The target here was Protein LURP-one-related 8-like, a protein from flowering plants (Mesangiospermae), and the sequence used may be only one domain of it. The binder was a 78-residue minibinder. Every structure and every effect on binding described below came from a structure prediction model and its scoring of the interface; nothing was measured at the bench, and whether any of these designs really binds is unknown.

Target sequence: MPKVYPNETATEQTKSPQHNSDRQVEVLTVWKKSLLFNCNGYTVFDTKGNLVFRVDNYQSGSKKEIVLMNGTGKPLITIRRKRSNFADNWMVFDGETSVTPIFLVKKPVNLLASKDLAHVISCQSINGLNKNLMYEIIGSYAQRCVAVYDNKKRLVAEIQRKEAKTGVSFGGDVFKLTVQPELDQTVAMALVILMEQMFGLRRSISLR

Starting binder sequence: MSEEESRRVKSFIREFRDMKDQLQEAQRRRRRRRDDDDDDDDKYREALKALLEFMAIFAEDFGDNEEFKKDFMKAMRQ

Backbone model:
Amino acid sequence: MPKVYPNETATEQTKSPQHNSDRQVEVLTVWKKSLLFNCNGYTVFDTKGNLVFRVDNYQSGSKKEIVLMNGTGKPLITIRRKRSNFADNWMVFDGETSVTPIFLVKKPVNLLASKDLAHVISCQSINGLNKNLMYEIIGSYAQRCVAVYDNKKRLVAEIQRKEAKTGVSFGGDVFKLTVQPELDQTVAMALVILMEQMFGLRRSISLR
Amino acid sequence: MSEEESRRVKSFIREFRDMKDQLQEAQRRRRRRRDDDDDDDDKYREALKALLEFMAIFAEDFGDNEEFKKDFMKAMRQ
Repeated sequence: MPKVYPNETATEQTKSPQHNSDRQVEVLTVWKKSLLFNCNGYTVFDTKGNLVFRVDNYQSGSKKEIVLMNGTGKPLITIRRKRSNFADNWMVFDGETSVTPIFLVKKPVNLLASKDLAHVISCQSINGLNKNLMYEIIGSYAQRCVAVYDNKKRLVAEIQRKEAKTGVSFGGDVFKLTVQPELDQTVAMALVILMEQMFGLRRSISLR
Repeated sequence: MSEEESRRVKSFIREFRDMKDQLQEAQRRRRRRRDDDDDDDDKYREALKALLEFMAIFAEDFGDNEEFKKDFMKAMRQ
């Protein structure tokens, strides 16, 4: 059984001692693969060809648990949906555990926030009941036009369509993730996975 | 070739082989079940799409990297 390894997460952010001196924008190509047996996977490369992240075939069990790994297969975070009669939340955990969530992600309370896709809320609030909004996710995932803003209204990540040098689009399964230095790219990729879980339109067999 | 470069090439080869294997399996299923299953046609198209997406990523992001391409082809002969 693989051990849980704490990794660079947004919680260390934290990266305040590294205020931009050597930090630069990261550009990642996200490839969402549809696999033969109704399984899904992700492969994520940087511009140098390094395999930065992957998600192997994940099972859509009763927990609907997704593990994001680095390029060598080390677990970085776990995403789990917790749904009840009163709430529908996606929880993000450090490592391959589901004991203490780092943050949760949920859809806004309907309609009035017509452009808001999701809110990212810290689970580290001292008050426990007071939810500290960390990020707002805005745009359209179907069009691969998504922006992530922090609590200071700074753009910290963006999902965009990937265009070839010829101008031809790659479609919805290959797209670009741009991450500013202020946001941990592991957290950014977790948000991509959640956008697909919340707003993806894949239906292979079931109509629901 | 550095160990990091070797790891990158191996990762791409794994993705290529996986997509190729899925395409071949989808093609076999489609041929056996003539005219009887739109699901098999859909799976074939999805497998082909995935392989084409891989090739497009490779060409766009690494098409100008001759050393990467050479190492990829060398490792593919295994």

The site on the target mixed strands and loops. Its strands offered aromatic surface at W31 and F45, with V174 nearby and a positive charge at K33. Its loops brought the small, polar stretch around G49 and N50, the lysines K162 and K165, the aromatic F170 and the acidic D173. A binder therefore faced greasy patches ringed by charges, most of them positive.

The starting binder met this surface with two helices. On helix 1, binder R8 packed against target G49 and N50 and hydrogen-bonded to N50, F12 sat on F45, E15 paired with K33, M19 covered W31, and Q22 reached L35 and L36. On helix 2, binder K49 paired with D173, F54 and I57 lay on W31, A56 touched F170, and E60 and D61 faced the lysines at 165 and 162. Each candidate below was built on the best design so far, called the parent.

The first candidate carried a single mutation on helix 1, D18I. For binding to the target, D18I was predicted to be harmful, by a plain margin, and the starting design remained the parent. D18 had made no lasting contact with the target, and the model did not settle on a reliable placement for I18. The contacts therefore do not explain the loss.

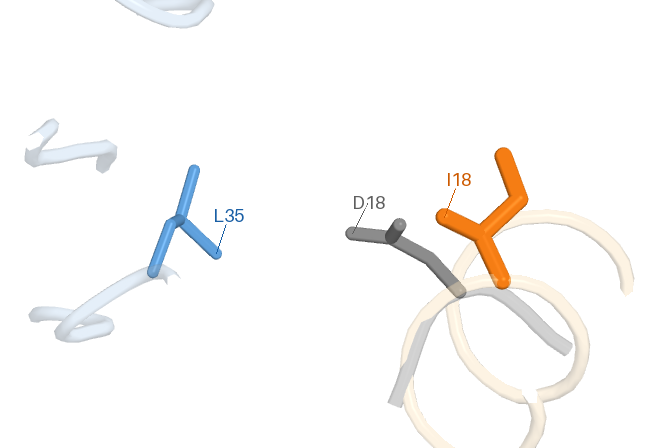
Close-up of D18I laid onto the earlier design's pose, with the old side chain in gray, the new one in orange and target residue L35 in blue. Only one of the repeated predictions is pictured each time, with dashes for its possible hydrogen bonds; the text follows the consensus of the predictions, so the two can differ.

The second candidate combined E25R on helix 1 with E53T and E60D on helix 2. Looking at the three together, the predicted binding verdict was neutral, and the parent was kept. Binder E25 had packed on target L36, and R25 held no steady contact. E53 had hydrogen-bonded to W31 and packed on V174 while sitting near the like-charged D173; T53 packed on W31 instead. D60 kept the contacts of E60 with A164, K165 and F170 and added a salt bridge to K162. Gains and losses may have offset each other, but the combined test could not say which mutation did what.

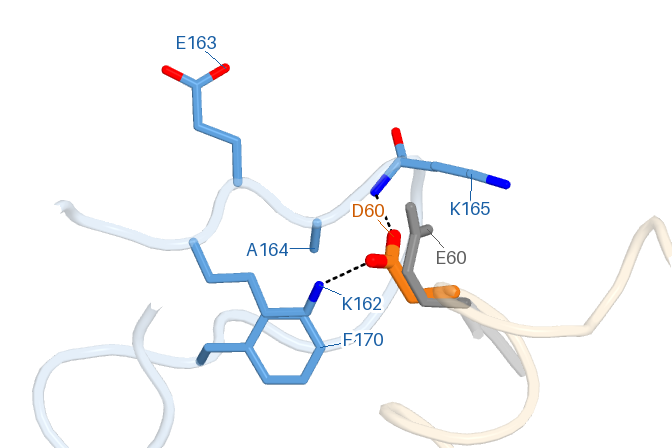
Close-up of E60D, with target residues K162, E163, A164, K165 and F170.

The third candidate also changed three positions: Q22S on helix 1, with E53N and I57Y on helix 2. Together they were likely a setback, and a large one by the model's estimate, so the parent stayed. In the parent, Q22 packed on target L35 and L36 and hydrogen-bonded to the backbone of L36, E53 contacted W31 and V174, and I57 packed on those same two residues. The model gave no trustworthy position for any of the three replacements. All three altered side chains that had been touching the target, which may be why the interface suffered, but the blame could not be divided among them.

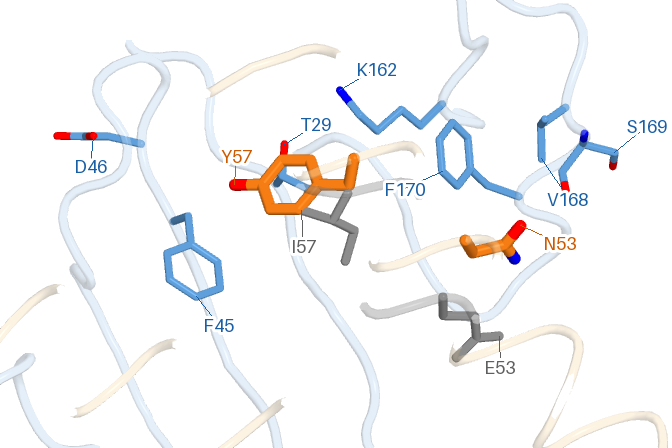
Close-up of I57Y and E53N, with target residues T29, F45, D46, K162, V168, S169 and F170.

The fourth candidate was R8M, near the start of helix 1. The R8M mutation was predicted to compromise affinity for the target, plainly though not drastically, and the parent did not change. R8 had packed on target G49 and N50 and hydrogen-bonded to N50. M8 could not be placed with confidence. Methionine is of useful length but has neither the charge nor the hydrogen-bonding groups of arginine, which probably made it a poor substitute beside a polar asparagine.

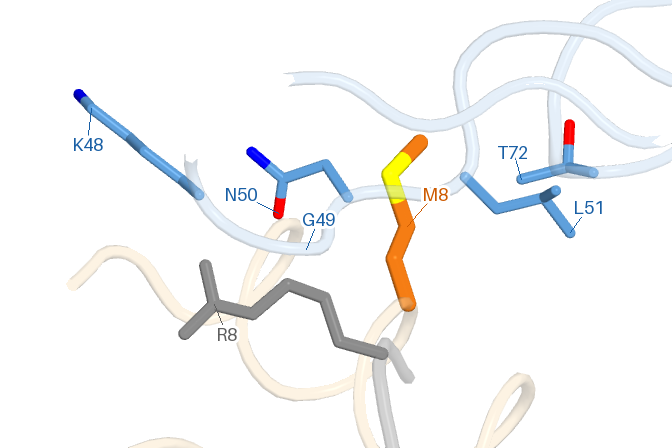
Close-up of R8M, with target residues K48, G49, N50, L51 and T72.

The fifth candidate was I57V, on the face of helix 2 that met the target's strands. Introducing I57V was predicted to produce a decline in binding, and a large one, so the parent was retained. I57 had packed on target W31 and V174, while V57 had no dependable modelled position. Valine is just as greasy as isoleucine but smaller, so the likeliest reason is that it filled less of the space against W31.

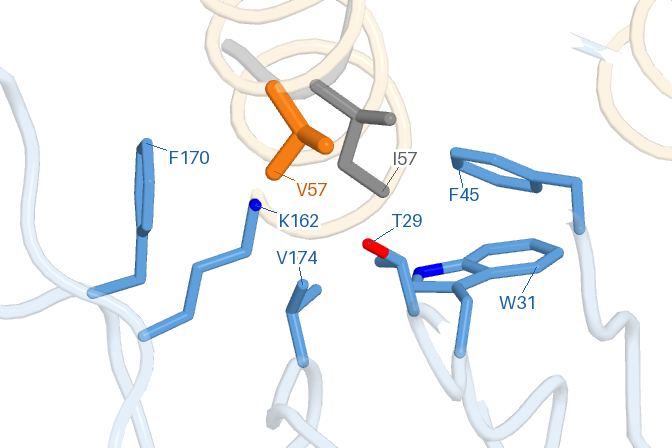
Close-up of I57V, with target residues T29, W31, F45, K162, F170 and V174.

The sixth candidate joined R14W on helix 1 to A50K and D61F on helix 2. For binding to the target, this set was predicted to be beneficial, by a plain margin, and it became the new parent. R14 had sat close to the like-charged target R54, which W14 only grazed. A50 had made slight contact with W31; K50 hydrogen-bonded to the backbone of K32 and formed a salt bridge with D173. D61 had paired with K162, whereas F61 packed across F45, D46, T47, K48 and G49. Around them, F12 also reached G49 and I57 reached F170, while E60 gained a salt bridge to K162 but lost its contacts with A164 and F170 and its hydrogen bond to K165. The wider greasy contact and the new charge pairing may both have helped, but the three mutations were not separated.

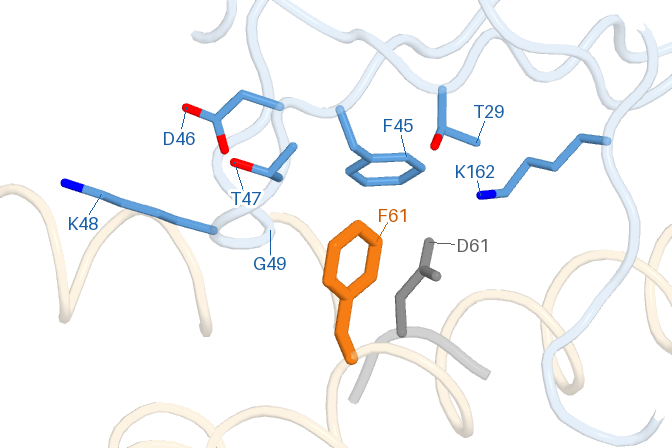
Close-up of D61F, with target residues T29, F45, D46, T47, K48, G49 and K162.

The seventh candidate, on that new parent, was D42P, at the start of helix 2. Looking at D42P, the predicted binding verdict was neutral, and the parent was kept. D42 had made no steady contact with the target, while P42 packed on I205. A lone contact at the edge of the interface probably added too little to register.

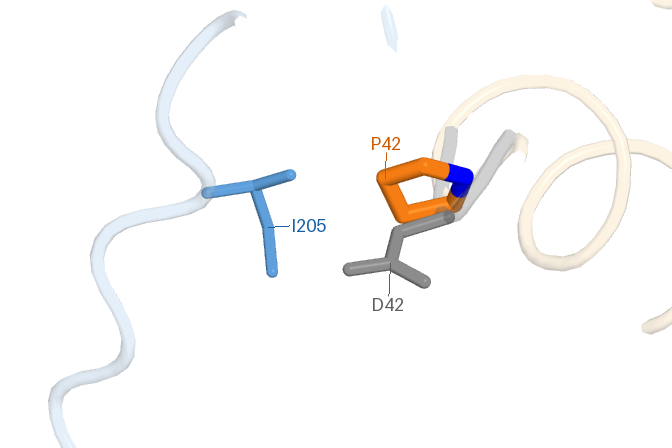
Close-up of D42P, with the old binder laid onto the new pose and target residue I205 shown.

The eighth candidate returned to helix 1 with R8L. R8L was likely a setback, of plain size in the computed ranking, and the parent stood. In this parent, R8 hydrogen-bonded to N50 and to the backbone of K48, and packed on G49 and N50. L8 kept only the packing on N50. F12 also lost its contact with G49, although the backbone of E60 gained a hydrogen bond to K165. As with R8M, an uncharged, greasy side chain could not supply the hydrogen bonds of arginine, which is the probable reason for the loss.

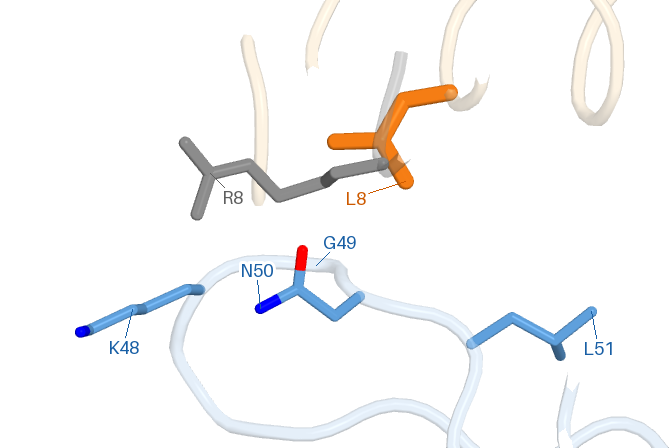
Close-up of R8L, with target residues K48, G49, N50 and L51.

The ninth candidate was Q22R, further along helix 1. The Q22R mutation was predicted to spare affinity for the target, leaving it about where it was, and the parent was not replaced. Q22 had only grazed target L36 in this parent, and R22 packed on it more fully. The extra contact was perhaps worth little because a charged side chain gains little from lying against leucine.

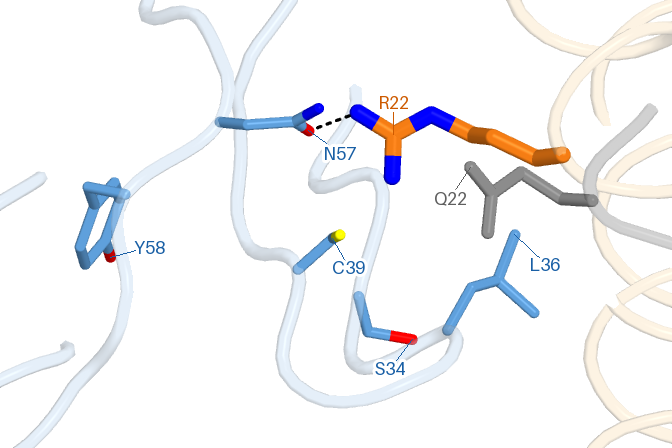
Close-up of Q22R, with target residues S34, L36, C39, N57 and Y58.

The tenth candidate was F61Q, on helix 2. Introducing F61Q was predicted to bring a decline in binding, a large one, and the parent was left as it was. F61 had packed on target F45, D46, T47, K48 and G49, and the model offered no reliable placement for Q61. Glutamine is polar and has no aromatic ring, so it probably could not replace that broad greasy contact, above all against F45.

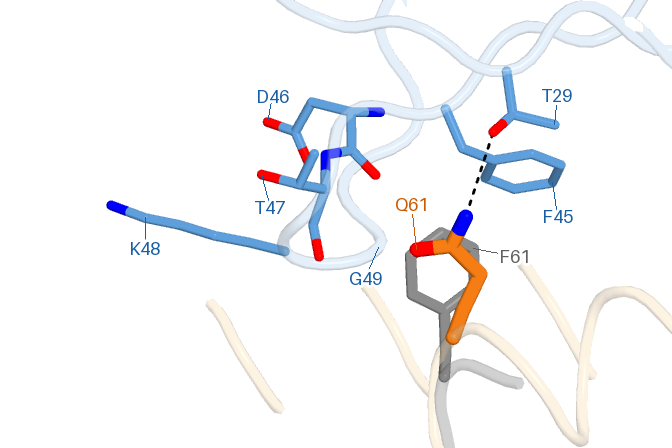
Close-up of F61Q, with target residues T29, F45, D46, T47, K48 and G49.

The eleventh candidate was D38E, close to the start of helix 2. For binding to the target, D38E was predicted to be inconsequential, and the parent carried on. Neither D38 nor E38 made a steady contact with the target. The mutation also kept the negative charge, so a flat result was unsurprising.

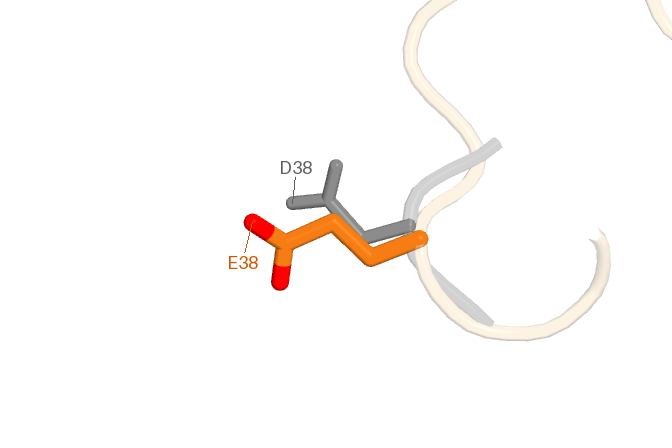
Close-up of D38E, with the old binder laid onto the new pose and no target residue near enough to be drawn.

The twelfth candidate was E53T alone, at the middle of the helix 2 interface. Looking at E53T, the predicted binding verdict was favorable, strongly so, and it became the new parent. E53 had hydrogen-bonded to target W31 and packed on V174, but it also placed a negative charge near D173. T53 gave up those contacts and packed on W31. The modelled pose shifted as well: E4 gained contact with N50 and E60 with K162, while R8 lost its hydrogen bond to the backbone of K48, F12 its contact with G49 and K43 its contact with L36. Relief of the repulsion with D173 is a plausible reason. The same mutation had been part of the neutral second candidate, however, so its benefit may have depended on the rest of the binder.

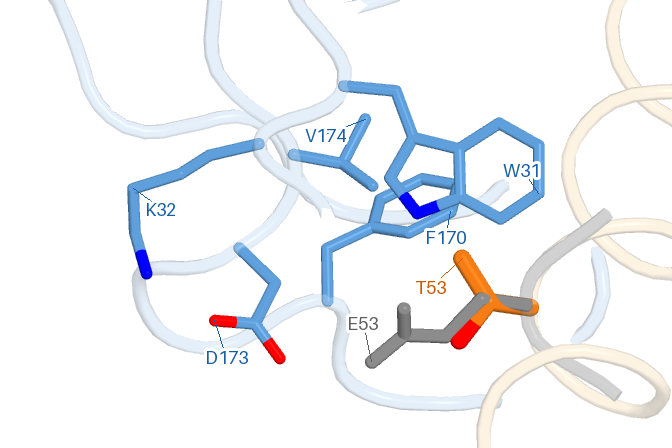
Close-up of E53T, with target residues W31, K32, F170, D173 and V174.

The thirteenth candidate was F12L, on helix 1. F12L was likely a setback, and a large one by the model's reckoning, so the parent was unchanged. Both F12 and L12 packed on target F45. Elsewhere R8 regained its hydrogen bond to the backbone of K48 and K50 packed on L35, but E4 lost N50, E60 lost its packing on K162 and F61 lost K48. Leucine is greasy but smaller and not aromatic, so it was probably a weaker partner for the ring of F45.

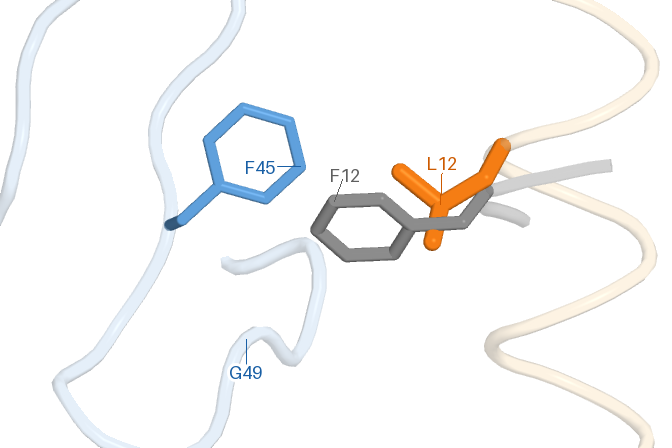
Close-up of F12L, with target residues F45 and G49.

The fourteenth candidate was E60W, near the end of helix 2. The E60W mutation was predicted to boost affinity for the target, by a plain margin, and it became the new parent. E60 had packed on target K162 and K165, with a salt bridge to the first and a hydrogen bond to the backbone of the second. W60 gave up the salt bridge but packed on K162, A164, K165 and F170, and its own backbone hydrogen-bonded to K165. F61 also reached T29, while E46 lost a hydrogen bond to S34. The large aromatic side chain probably gained more from covering this patch, F170 included, than the lost charge pair had given.

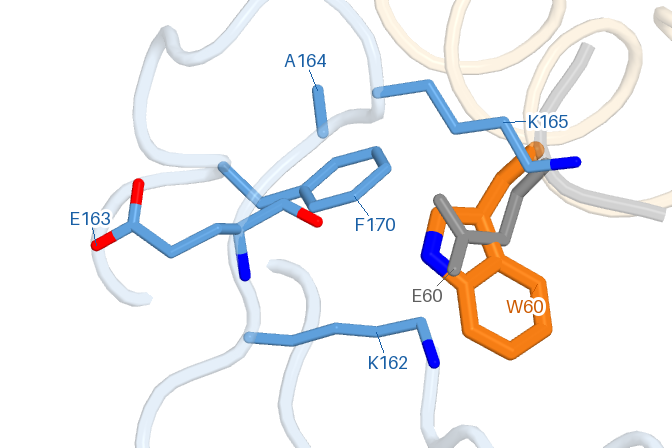
Close-up of E60W, with target residues K162, E163, A164, K165 and F170.

The fifteenth candidate was D64G, in the loop after helix 2. Introducing D64G was predicted to cause a decline in binding, of plain size, and the parent stayed in place. D64 had made only slight contact with target K165, and G64 made none that lasted. Losing a negative charge near a lysine may have contributed, though so small a contact hardly accounts for the whole effect.

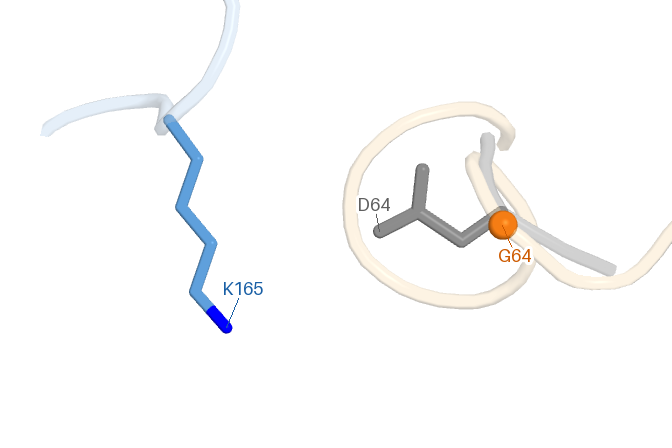
Close-up of D64G, with target residue K165.

The sixteenth candidate was F12H, on helix 1. For binding to the target, F12H was predicted to be strongly harmful, and the parent was kept. F12 had packed on target F45, and H12 could not be placed reliably. Histidine keeps an aromatic ring, but a smaller and more polar one, which probably suited the greasy face of F45 less well.

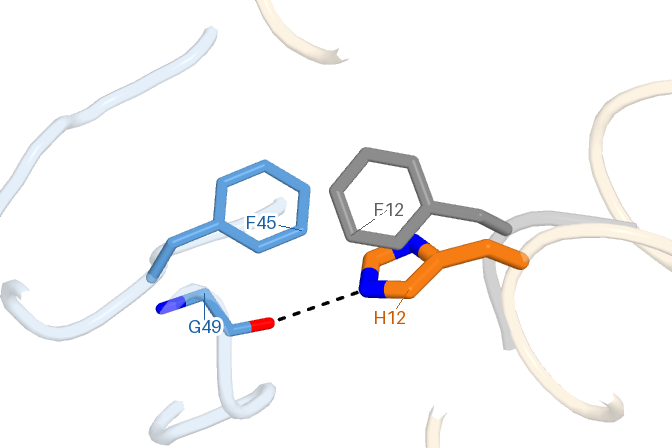
Close-up of F12H, with target residues F45 and G49.

The seventeenth candidate was F61R, on helix 2. Looking at F61R, the predicted binding verdict was unfavorable, by a large margin, and the parent held. F61 had packed on target T29, F45, T47, K48 and G49, whereas the model was unsure where R61 belonged. Arginine is long enough to reach across a surface, but it brought a positive charge to a place beside K48, a likely source of the penalty.

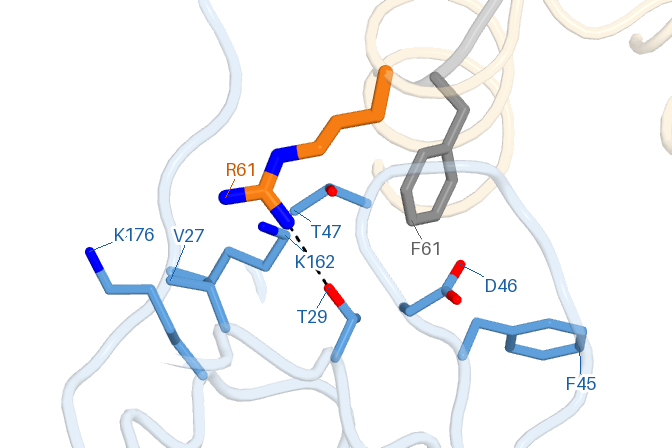
Close-up of F61R, with target residues V27, T29, F45, D46, T47, K162 and K176.

The eighteenth candidate was S11E, on helix 1. S11E was likely a setback, again a large one as computed, and the parent was not replaced. S11 had made no steady contact with the target, and E11 had no dependable modelled position. Nothing in the contacts explains so large an effect.

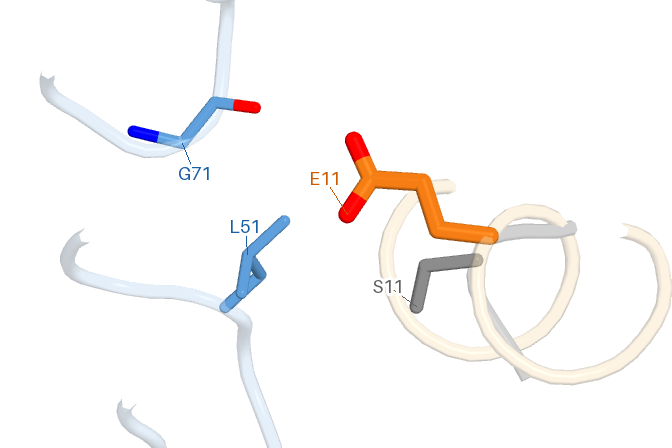
Close-up of S11E laid onto the earlier design's pose, with target residues L51 and G71.

The overall best was therefore the parent set by E60W. It carried R14W, A50K, E53T, E60W and D61F, and it was predicted to bind far better than the starting design, with a confidently modelled interface.

Final binder sequence: MSEEESRRVKSFIWEFRDMKDQLQEAQRRRRRRRDDDDDDDDKYREALKKLLTFMAIFAWFFGDNEEFKKDFMKAMRQ

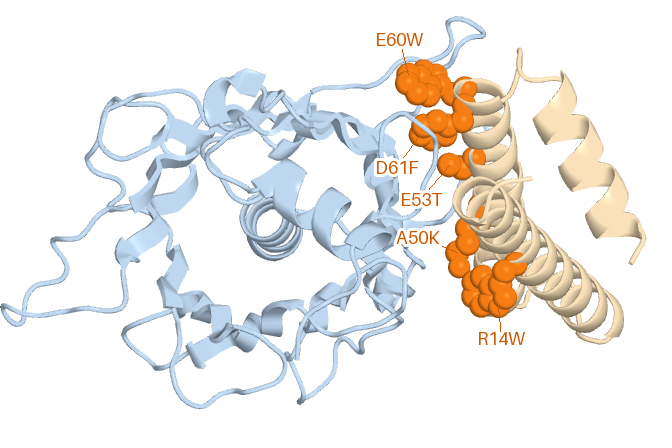
The whole final complex, with the target in pale blue, the binder in pale orange and the side chains that differ from the start shown as orange spheres.

What this target wanted, as far as the predictions go, was a greasy, largely aromatic core with a few well-placed polar contacts around it. Against F45, they favored phenylalanine at binder position 12, where both leucine and histidine were much worse. Position 61 also favored phenylalanine, packed along the stretch from F45 to G49; glutamine and arginine there each cost a great deal, although the original gain from D61F came alongside R14W and A50K. Position 57 favored isoleucine against W31 and V174. Valine alone was much worse, and tyrosine failed only in company with other mutations, so its own effect is unknown.

At position 60, tryptophan was favored over glutamate for covering K162, A164, K165 and F170. At position 53, a small, uncharged threonine was favored over glutamate near D173, with the caution that it showed no benefit in an earlier combination. At position 8, arginine was favored beside G49 and N50, since methionine and leucine both lost ground.

Some contacts in the final design were never tested by mutation: E15 with K33, K49 with D173, and M19 and F54 on W31. They are reasonable to keep, but their worth is unproven even in the model. W14 and K50 made no notable contact in the final interface, and their separate contributions remain unknown.

The predictions advised against trimming or polarizing the side chains that sit on F45 and W31, and against placing a negative charge near D173. They also urged care at positions 11, 18 and 64, where single mutations hurt despite little or no direct contact. Positions 22, 38 and 42 tolerated the single mutations tried there, which makes them the more promising places for further change.